# Mutating a minibinder against a PilZ domain-containing protein

Target, a PilZ domain-containing protein from an Acidobacteriota bacterium: MLRGALAHCATVAWMYTHEAMNAPARRPARVPVRLQLESRAVSRVETMWGTVVNLSAAGMLVELGFPLAPGTELDFSFLLPGEDSPVAGSGQIVRRATPSRYGVRFDGLEDDASERLRRFVARREEKA

Starting binder, 73 residues: ERELLGRLEDDDLSIEFYRLSSGRITVEIEYGDKVYVFPLPPPDPEEALARFSFSEESRRKIFDAIREFLRSQ

Here is the predicted structure of the unmutated complex.
């Protein structure tokens, strides 16, 4: 039986825990960008040029001129501002946001690209 | 290590041209809270033009800077 200060602390902790658990699942912020995208669907030979239109640590929204179905796997490469080598890796189309825009989840990033990406996103969020 | 080839700043617009260690030429543009990175020449000029659809004045400044940079090379 918690009375007085201890009961108050438990109630406050419950309120904070409930709000954190009920907050929108979140969400690495999506940083607006326009980065030249080089990509290739695993099932295709041709390079697909496009644009990364926003970016997070876990995925990207891309604009492509070629229709792709959800579930399609692709390899990709794009250059972050300030860097000499690209972020490259593999991912999967997880949704079609518009006829030309696709949500891509990163499945694997090469070398230290994951760390570079997280740092870039954090820097842009501070600047915003 | 990349090499800065040219730079222009005007109000909230920053344009920088680089040569990457790979030999590629890239342009980096900051405008407001957005950043643009693409090679020169771009692989798809129509798509490159679409990237600059926000303001006519800013778009003109960007195209002029790219044109002047290319002329100087």

The target's site includes a stretch from P32 to E38, the strand residues W49 and T51, a loop from L79 to D84, and a helix carrying R124. The binder's fourth strand pairs backbone to backbone with target R34 and Q36, while its neighboring strands and loops face the L79–D84 loop and R124.

All structures and changes in binding here are computed predictions, not measurements. Mutations always refer to the binder, and each variant is built on, and compared with, the best design so far.

## L20F, S21R and E47K

With L20F, S21R and E47K in place, predicted binding falls sharply, and the variant has no reliable pose. In the starting binder, L20 rests against target L79, S21 hydrogen-bonds to target D84, and E47 to target T51. Larger side chains may crowd the loop, and the charge reversal may disturb the T51 contact, but neither can be confirmed.

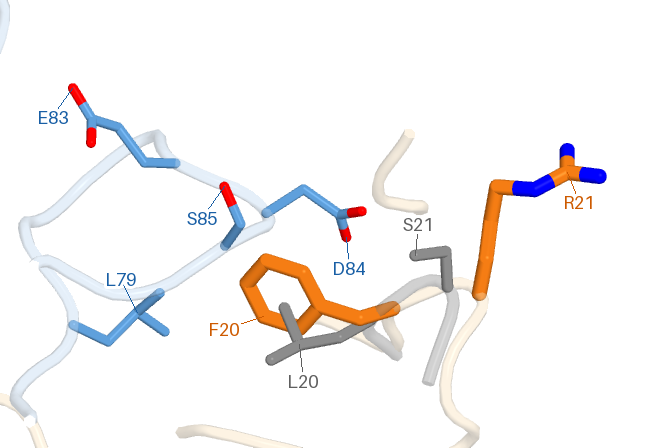
L20F and S21R laid onto the earlier pose, with old side chains gray, new ones orange, and target L79, E83, D84 and S85 blue. These views use one predicted model apiece and draw its polar contacts as dashes; a bond that most other predictions lack is treated as absent in the text.

## E1M and G6S

Relative to the best design so far, still the starting binder, E1M and G6S make the predicted interaction weaker. Binder position 1 only grazes target D84 either way, and position 6 has no lasting contact. Elsewhere, binder E30 loses its salt bridges to target R124 and K127, though the local contacts do not explain why.

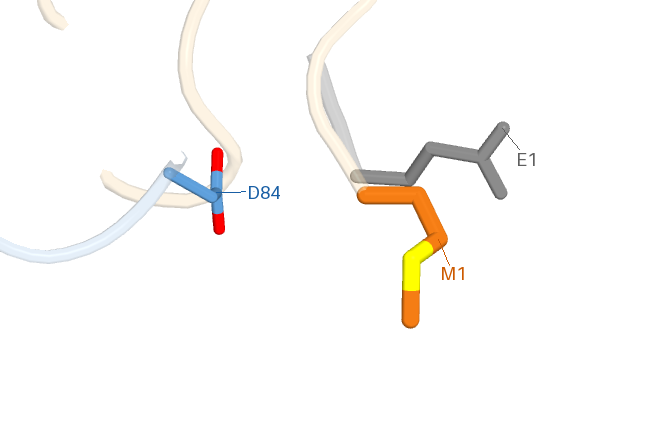
E1M beside target D84.

## V35P, P39L and P43L

For V35P, P39L and P43L, the predicted change in binding is an increase, and all three are carried forward. Binder P35 keeps valine's contacts with target V33, P81 and R124, and the backbone bond to R34. Binder L39 adds a backbone hydrogen bond to target Q36, plausibly because leucine has the amide hydrogen that proline lacks. Binder L43 touches target Q36 but not W49, and binder R24 gains a salt bridge to target E38. No single mutation can take the credit.

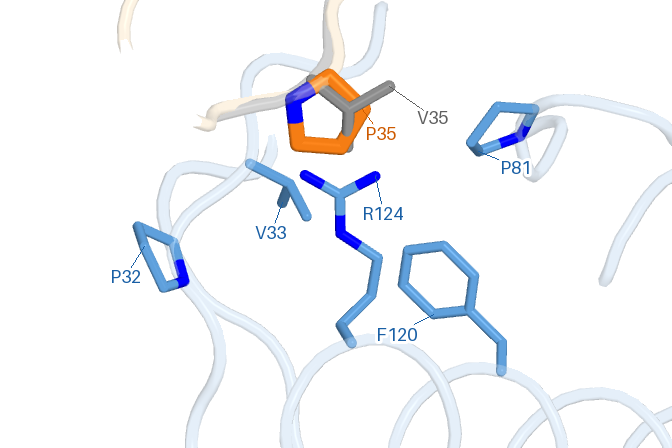
V35P among target P32, V33, P81, F120 and R124.

## R2L, L20E and E28K

The way I see it, R2L, L20E and E28K are a large loss for predicted binding. No dependable pose emerges. Previously, binder R2 lay against target G82, L20 against L79 and D84, and E28 against P81 while hydrogen-bonding to the G82 backbone. An acid at position 20 probably suits neither the greasy L79 nor the acidic D84, though all three mutations disturb the same target loop.

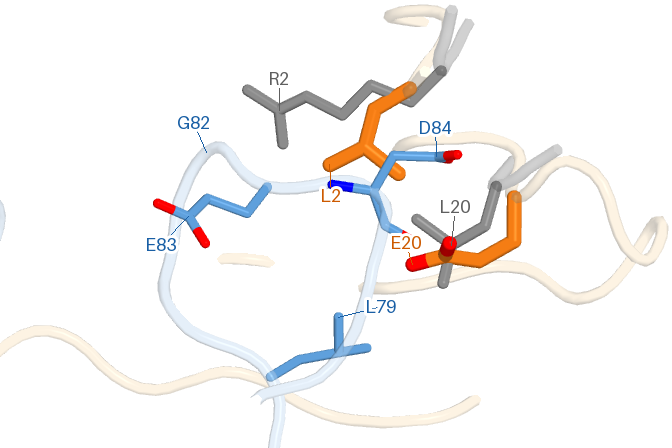
L20E and R2L laid onto the earlier pose, near target L79, G82, E83 and D84.

## R2N, K34D and L43H

With R2N, K34D and L43H in place, predicted binding drops steeply. Binder N2 hydrogen-bonds to the target's G82 backbone, but H43 leaves target Q36. Binder K34 lay along target P32, V33 and R34, whereas D34 only brushes P32. Removing the like charge beside target R34 is evidently not enough here, perhaps because aspartate is too short and polar to cover that surface.

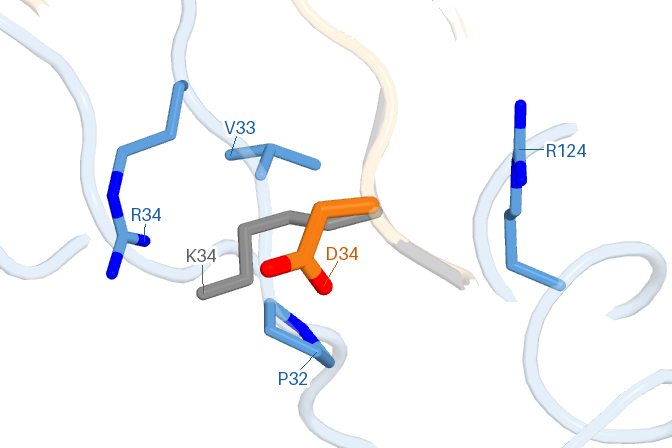
K34D near target P32, V33, R34 and R124.

## I15V and K34M

Relative to the best design so far, I15V and K34M make the predicted interaction stronger, and both are kept. Binder M34 preserves lysine's contacts with target P32, V33 and R34 without placing a positive charge beside the arginine. That is the likelier explanation, since binder position 15 stays off the interface, but the mutations are not tested separately.

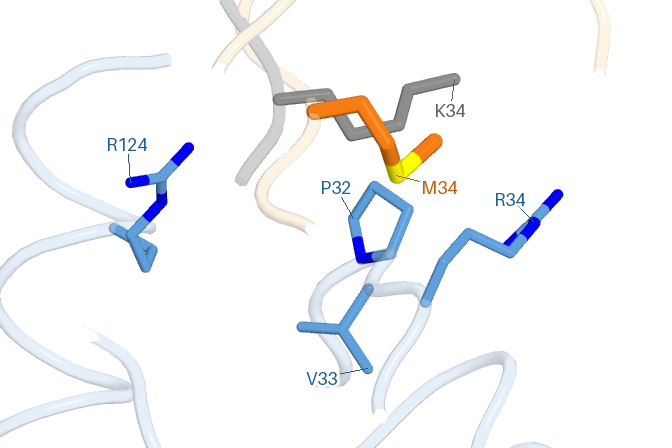
K34M near target P32, V33, R34 and R124, with the old binder laid onto the new pose.

## E1M and L43V

For E1M and L43V, the predicted change in binding is essentially none, so neither is kept. Binder position 1 again just skims target D84. Binder V43 sits against target Q36, which leucine only grazed in the best design so far. A smaller nonpolar side chain seems acceptable in this loop.

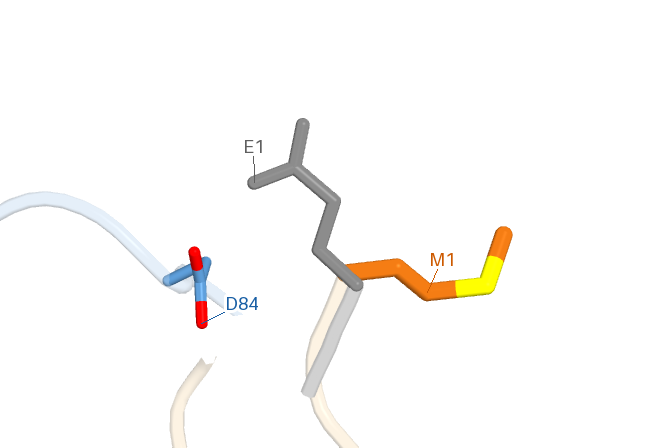
E1M next to target D84.

## E1R and L39F

To my eye, E1R and L39F leave predicted binding about where it was, and they are not adopted. Binder R1 now meets target D84. Binder F39 keeps its backbone bond and side-chain contact with target Q36, while trading W49 for L79. These added and exchanged contacts bring no clear net benefit.

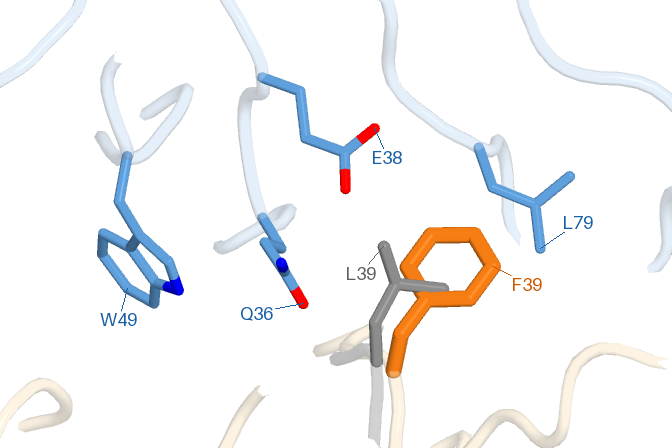
L39F among target Q36, E38, W49 and L79.

## E28P and D33Y

With E28P and D33Y in place, predicted binding falls a long way. Binder Y33 keeps the backbone hydrogen bond to target R124. Binder P28, however, loses glutamate's hold on target P81 and G82, and binder P35 also parts from P81. Proline cannot replace the side-chain hydrogen bond and may distort the binder's third strand as well.

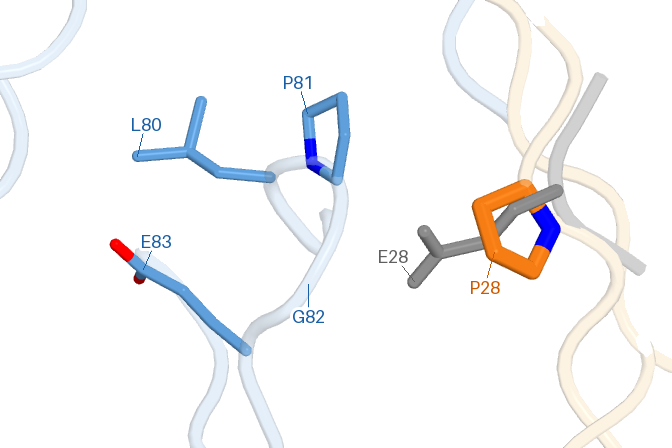
E28P beside target L80, P81, G82 and E83.

## R2E and D33I

Against the best design so far, R2E and D33I weaken the predicted interaction. Binder position 2 still touches target G82, and position 33 keeps its backbone bond to target R124, although binder L39 loses side-chain contact with target Q36. Electrostatics may matter: the variant puts an acid near the target's E83 and D84 and removes one near R124.

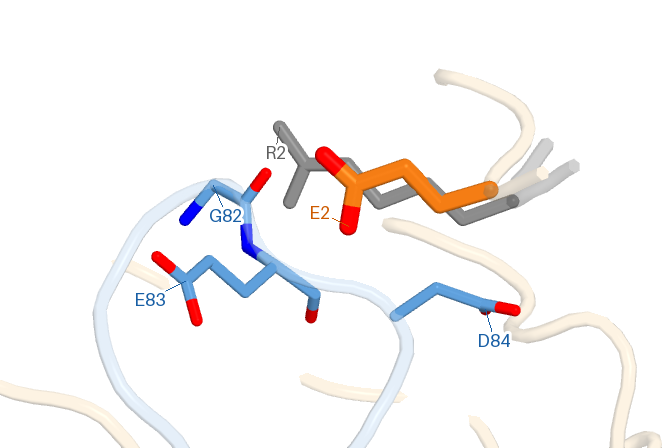
R2E near target G82, E83 and D84.

## E28R and D33E

For E28R and D33E, the predicted change in binding is a large decrease, with no trustworthy pose. D33E conserves the charge near target R124. E28R reverses a charge and replaces the carboxylate that bonded to the target's G82 backbone, which makes it the stronger suspect.

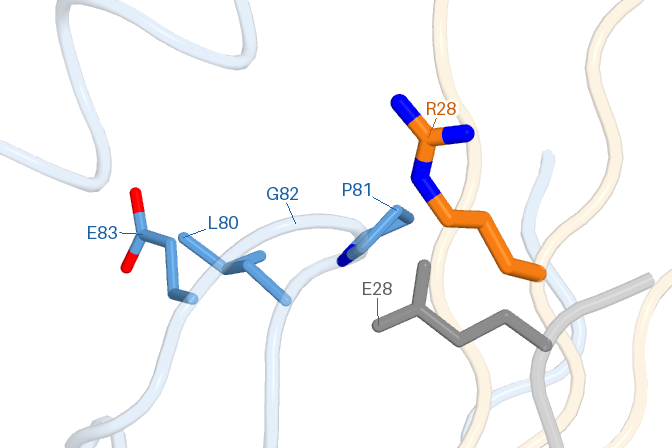
E28R laid onto the earlier pose, beside target L80, P81, G82 and E83.

## R24E and E30R

As I read it, R24E and E30R are a heavy loss for predicted binding. Binder R24 formed a salt bridge with target E38, and binder E30 with target R124. Now E24 has no lasting contact, R30 sits near a like charge, and the pose shifts. Both reversals plausibly turn attraction into repulsion.

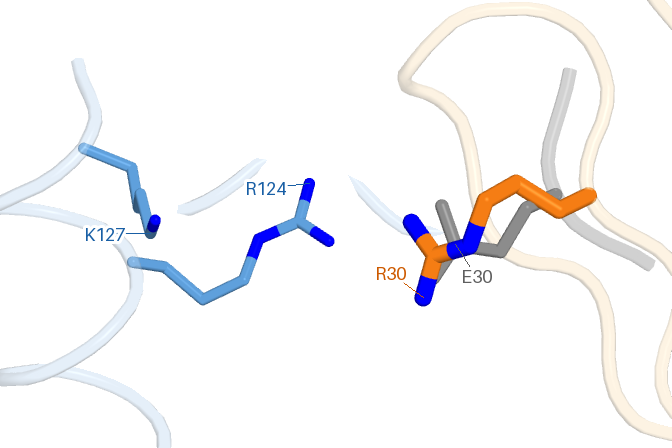
E30R near target R124 and K127.

## S21V and E30Q

With S21V and E30Q in place, predicted binding falls. Binder V21 touches target D84 and keeps the backbone bond, but lacks the hydroxyl for serine's side-chain hydrogen bond. Binder Q30 scarcely reaches target R124, and the salt bridge is gone. Both replacements are similar in size to the originals, which suggests that the lost polar chemistry matters.

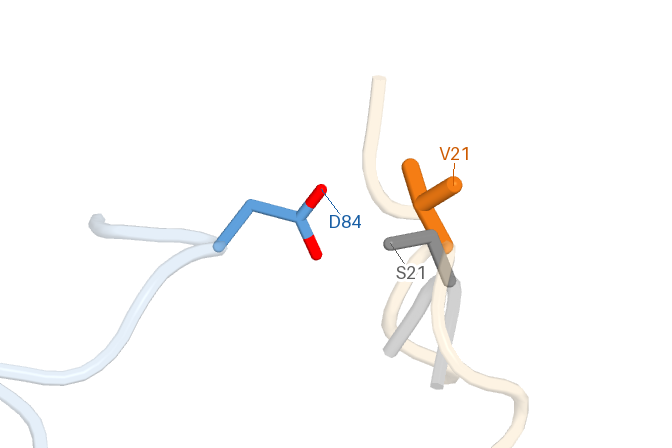
S21V beside target D84.

## P41G, A48V and R67L

Relative to the best design so far, P41G, A48V and R67L strengthen the predicted interaction, and all three are carried forward. Binder positions 41 and 67 make no lasting target contact, and V48 only brushes target Q36. Elsewhere, binder F38 gains contact with target Q36 and L43 with W49, while binder D33 loses its bond to R124 and L39 its side-chain contact with Q36. The binder's loop may settle differently, but the contacts do not clearly explain the gain.

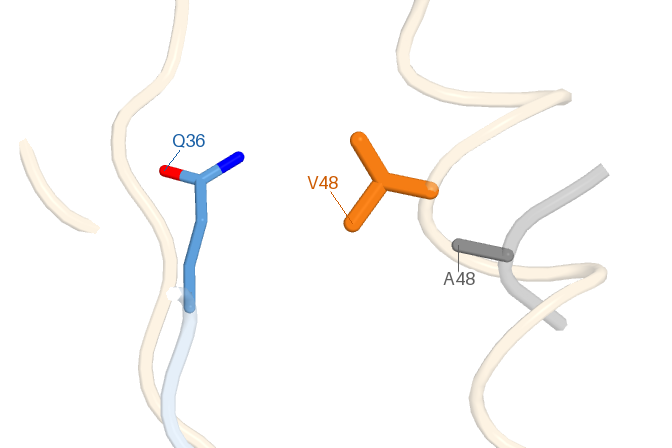
A48V near target Q36.

## Y36K, F38T and F52N

For Y36K, F38T and F52N, the predicted change in binding is a decrease, and the pose moves. Binder Y36 and F52 both lay against target R34, and F38 against Q36. Now K36 makes only glancing contacts, T38 pairs with the backbone of target R34 and Q36, and N52 hydrogen-bonds to R34. These bonds apparently do not make up for the missing aromatic surfaces and the lost salt bridge from binder E30 to target R124.

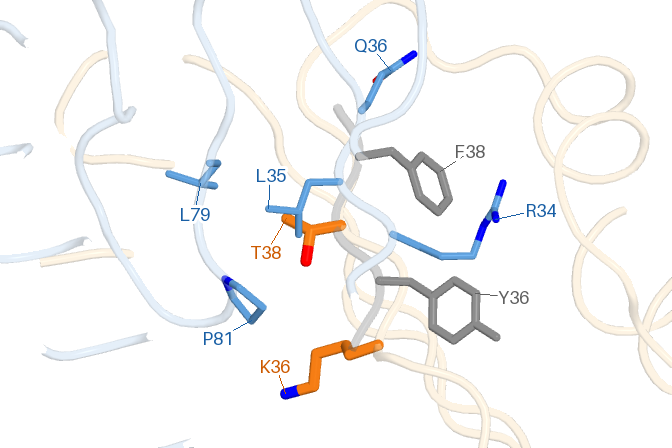
F38T and Y36K among target R34, L35, Q36, L79 and P81.

## E28I, M34A and L43D

The way I see it, E28I, M34A and L43D are a loss for predicted binding. Binder I28 still touches target P81 but cannot hydrogen-bond to G82. Binder A34 keeps target P32 and V33 but no longer reaches R34. Binder D43 leaves target W49, as does its neighbor P42. Each mutation gives up a contact, so the cost may be shared.

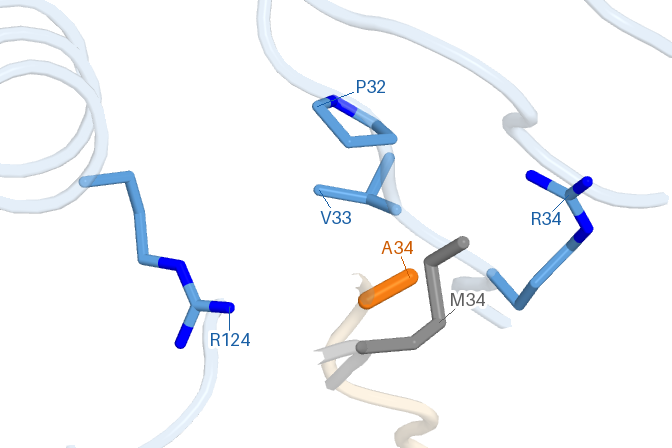
M34A near target P32, V33, R34 and R124.

## R2A, E28Y and L39N

With R2A, E28Y and L39N in place, predicted binding declines. Binder R2 and E28 both hydrogen-bonded to the target's G82 backbone. A2 now only skims that loop, and Y28 keeps just the contact with target P81. Binder N39 adds a side-chain hydrogen bond to target Q36, which seems insufficient to offset the loosened grip on G82.

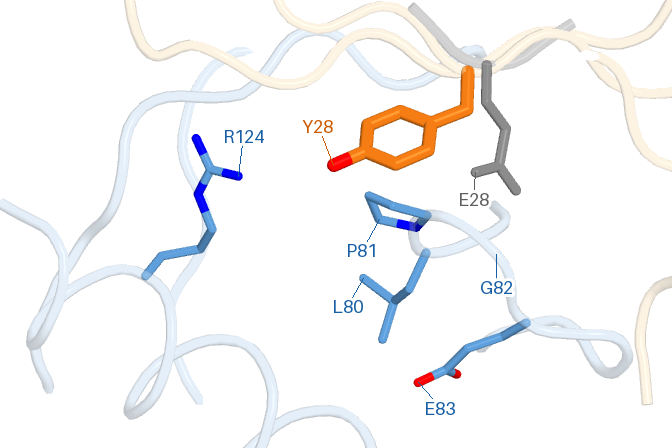
E28Y among target L80, P81, G82, E83 and R124.

## P35V, F38N and L43P

Compared with the best design so far, P35V, F38N and L43P make the predicted interaction much weaker. Binder V35 makes the same contacts as proline, but N38 hardly touches target Q36, and P43 leaves W49. Binder V37 also loses its backbone bond to target R34. Positions 35 and 43 are back to their starting residues, so the drop may reflect both undone gains and the missing ring at 38.

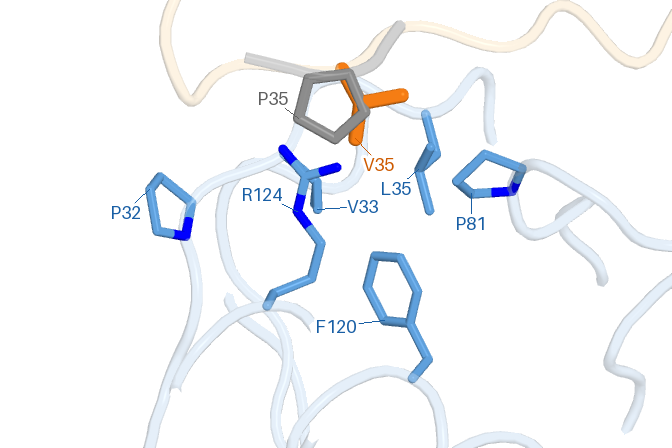
P35V among target P32, V33, L35, P81, F120 and R124.

## S21Y, E28L and E30Y

For S21Y, E28L and E30Y, the predicted change in binding is a decrease. Binder Y21 leans on target D84 without serine's side-chain bond, L28 touches target P81 without bonding to G82, and Y30 forms no salt bridge with target R124. Less polar bulk appears to be a poor substitute for these specific interactions.

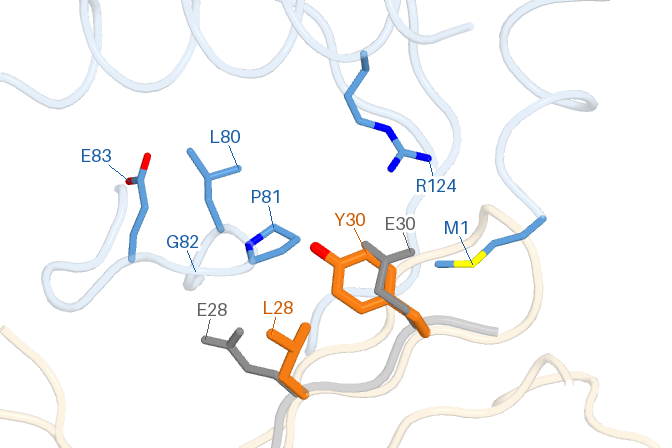
E28L and E30Y near target M1, L80, P81, G82, E83 and R124.

## The best design overall

The best design carries I15V, K34M, V35P, P39L, P41G, P43L, A48V and R67L. It is predicted to bind far better than the starting binder, and its interface is modelled with confidence.

Final sequence: ERELLGRLEDDDLSVEFYRLSSGRITVEIEYGDMPYVFLLGPLDPEEVLARFSFSEESRRKIFDAILEFLRSQ

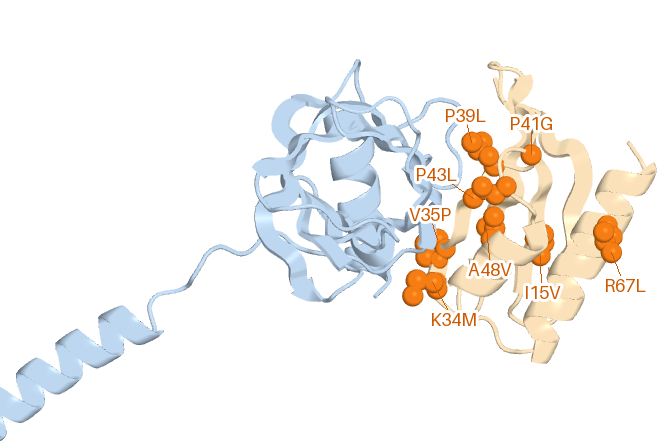
The whole final complex, with the target pale blue, the binder pale orange, and side chains that differ from the start as orange spheres.

## What this target wants from a binder

Because every variant combines mutations, these preferences are inferences. The predictions favor a binder strand that pairs with target R34 and Q36 through the backbone of positions 35, 37 and 39, with mostly nonpolar side chains along it. Binder M34 covers target P32, V33 and R34 without a like charge, while P35 and V37 meet target P81. Aromatic residues at binder positions 36, 38 and 52 lie against target R34 and Q36. At binder position 39 leucine or phenylalanine appears acceptable, and at 43 leucine or valine.

Around that strand, the predictions favor specific polar partners: binder R2 and E28 for the target's G82 backbone, S21 for target D84, R24 for target E38, and E30 for target R124. Binder L20 supplies a nonpolar contact with target L79. Every variant that replaces binder E28 or E30 is predicted to bind less well.

The predictions argue against reversing those charges, trading the polar partners for hydrophobic bulk, shortening binder position 34, or putting polar residues at 43 and in place of the aromatic rings.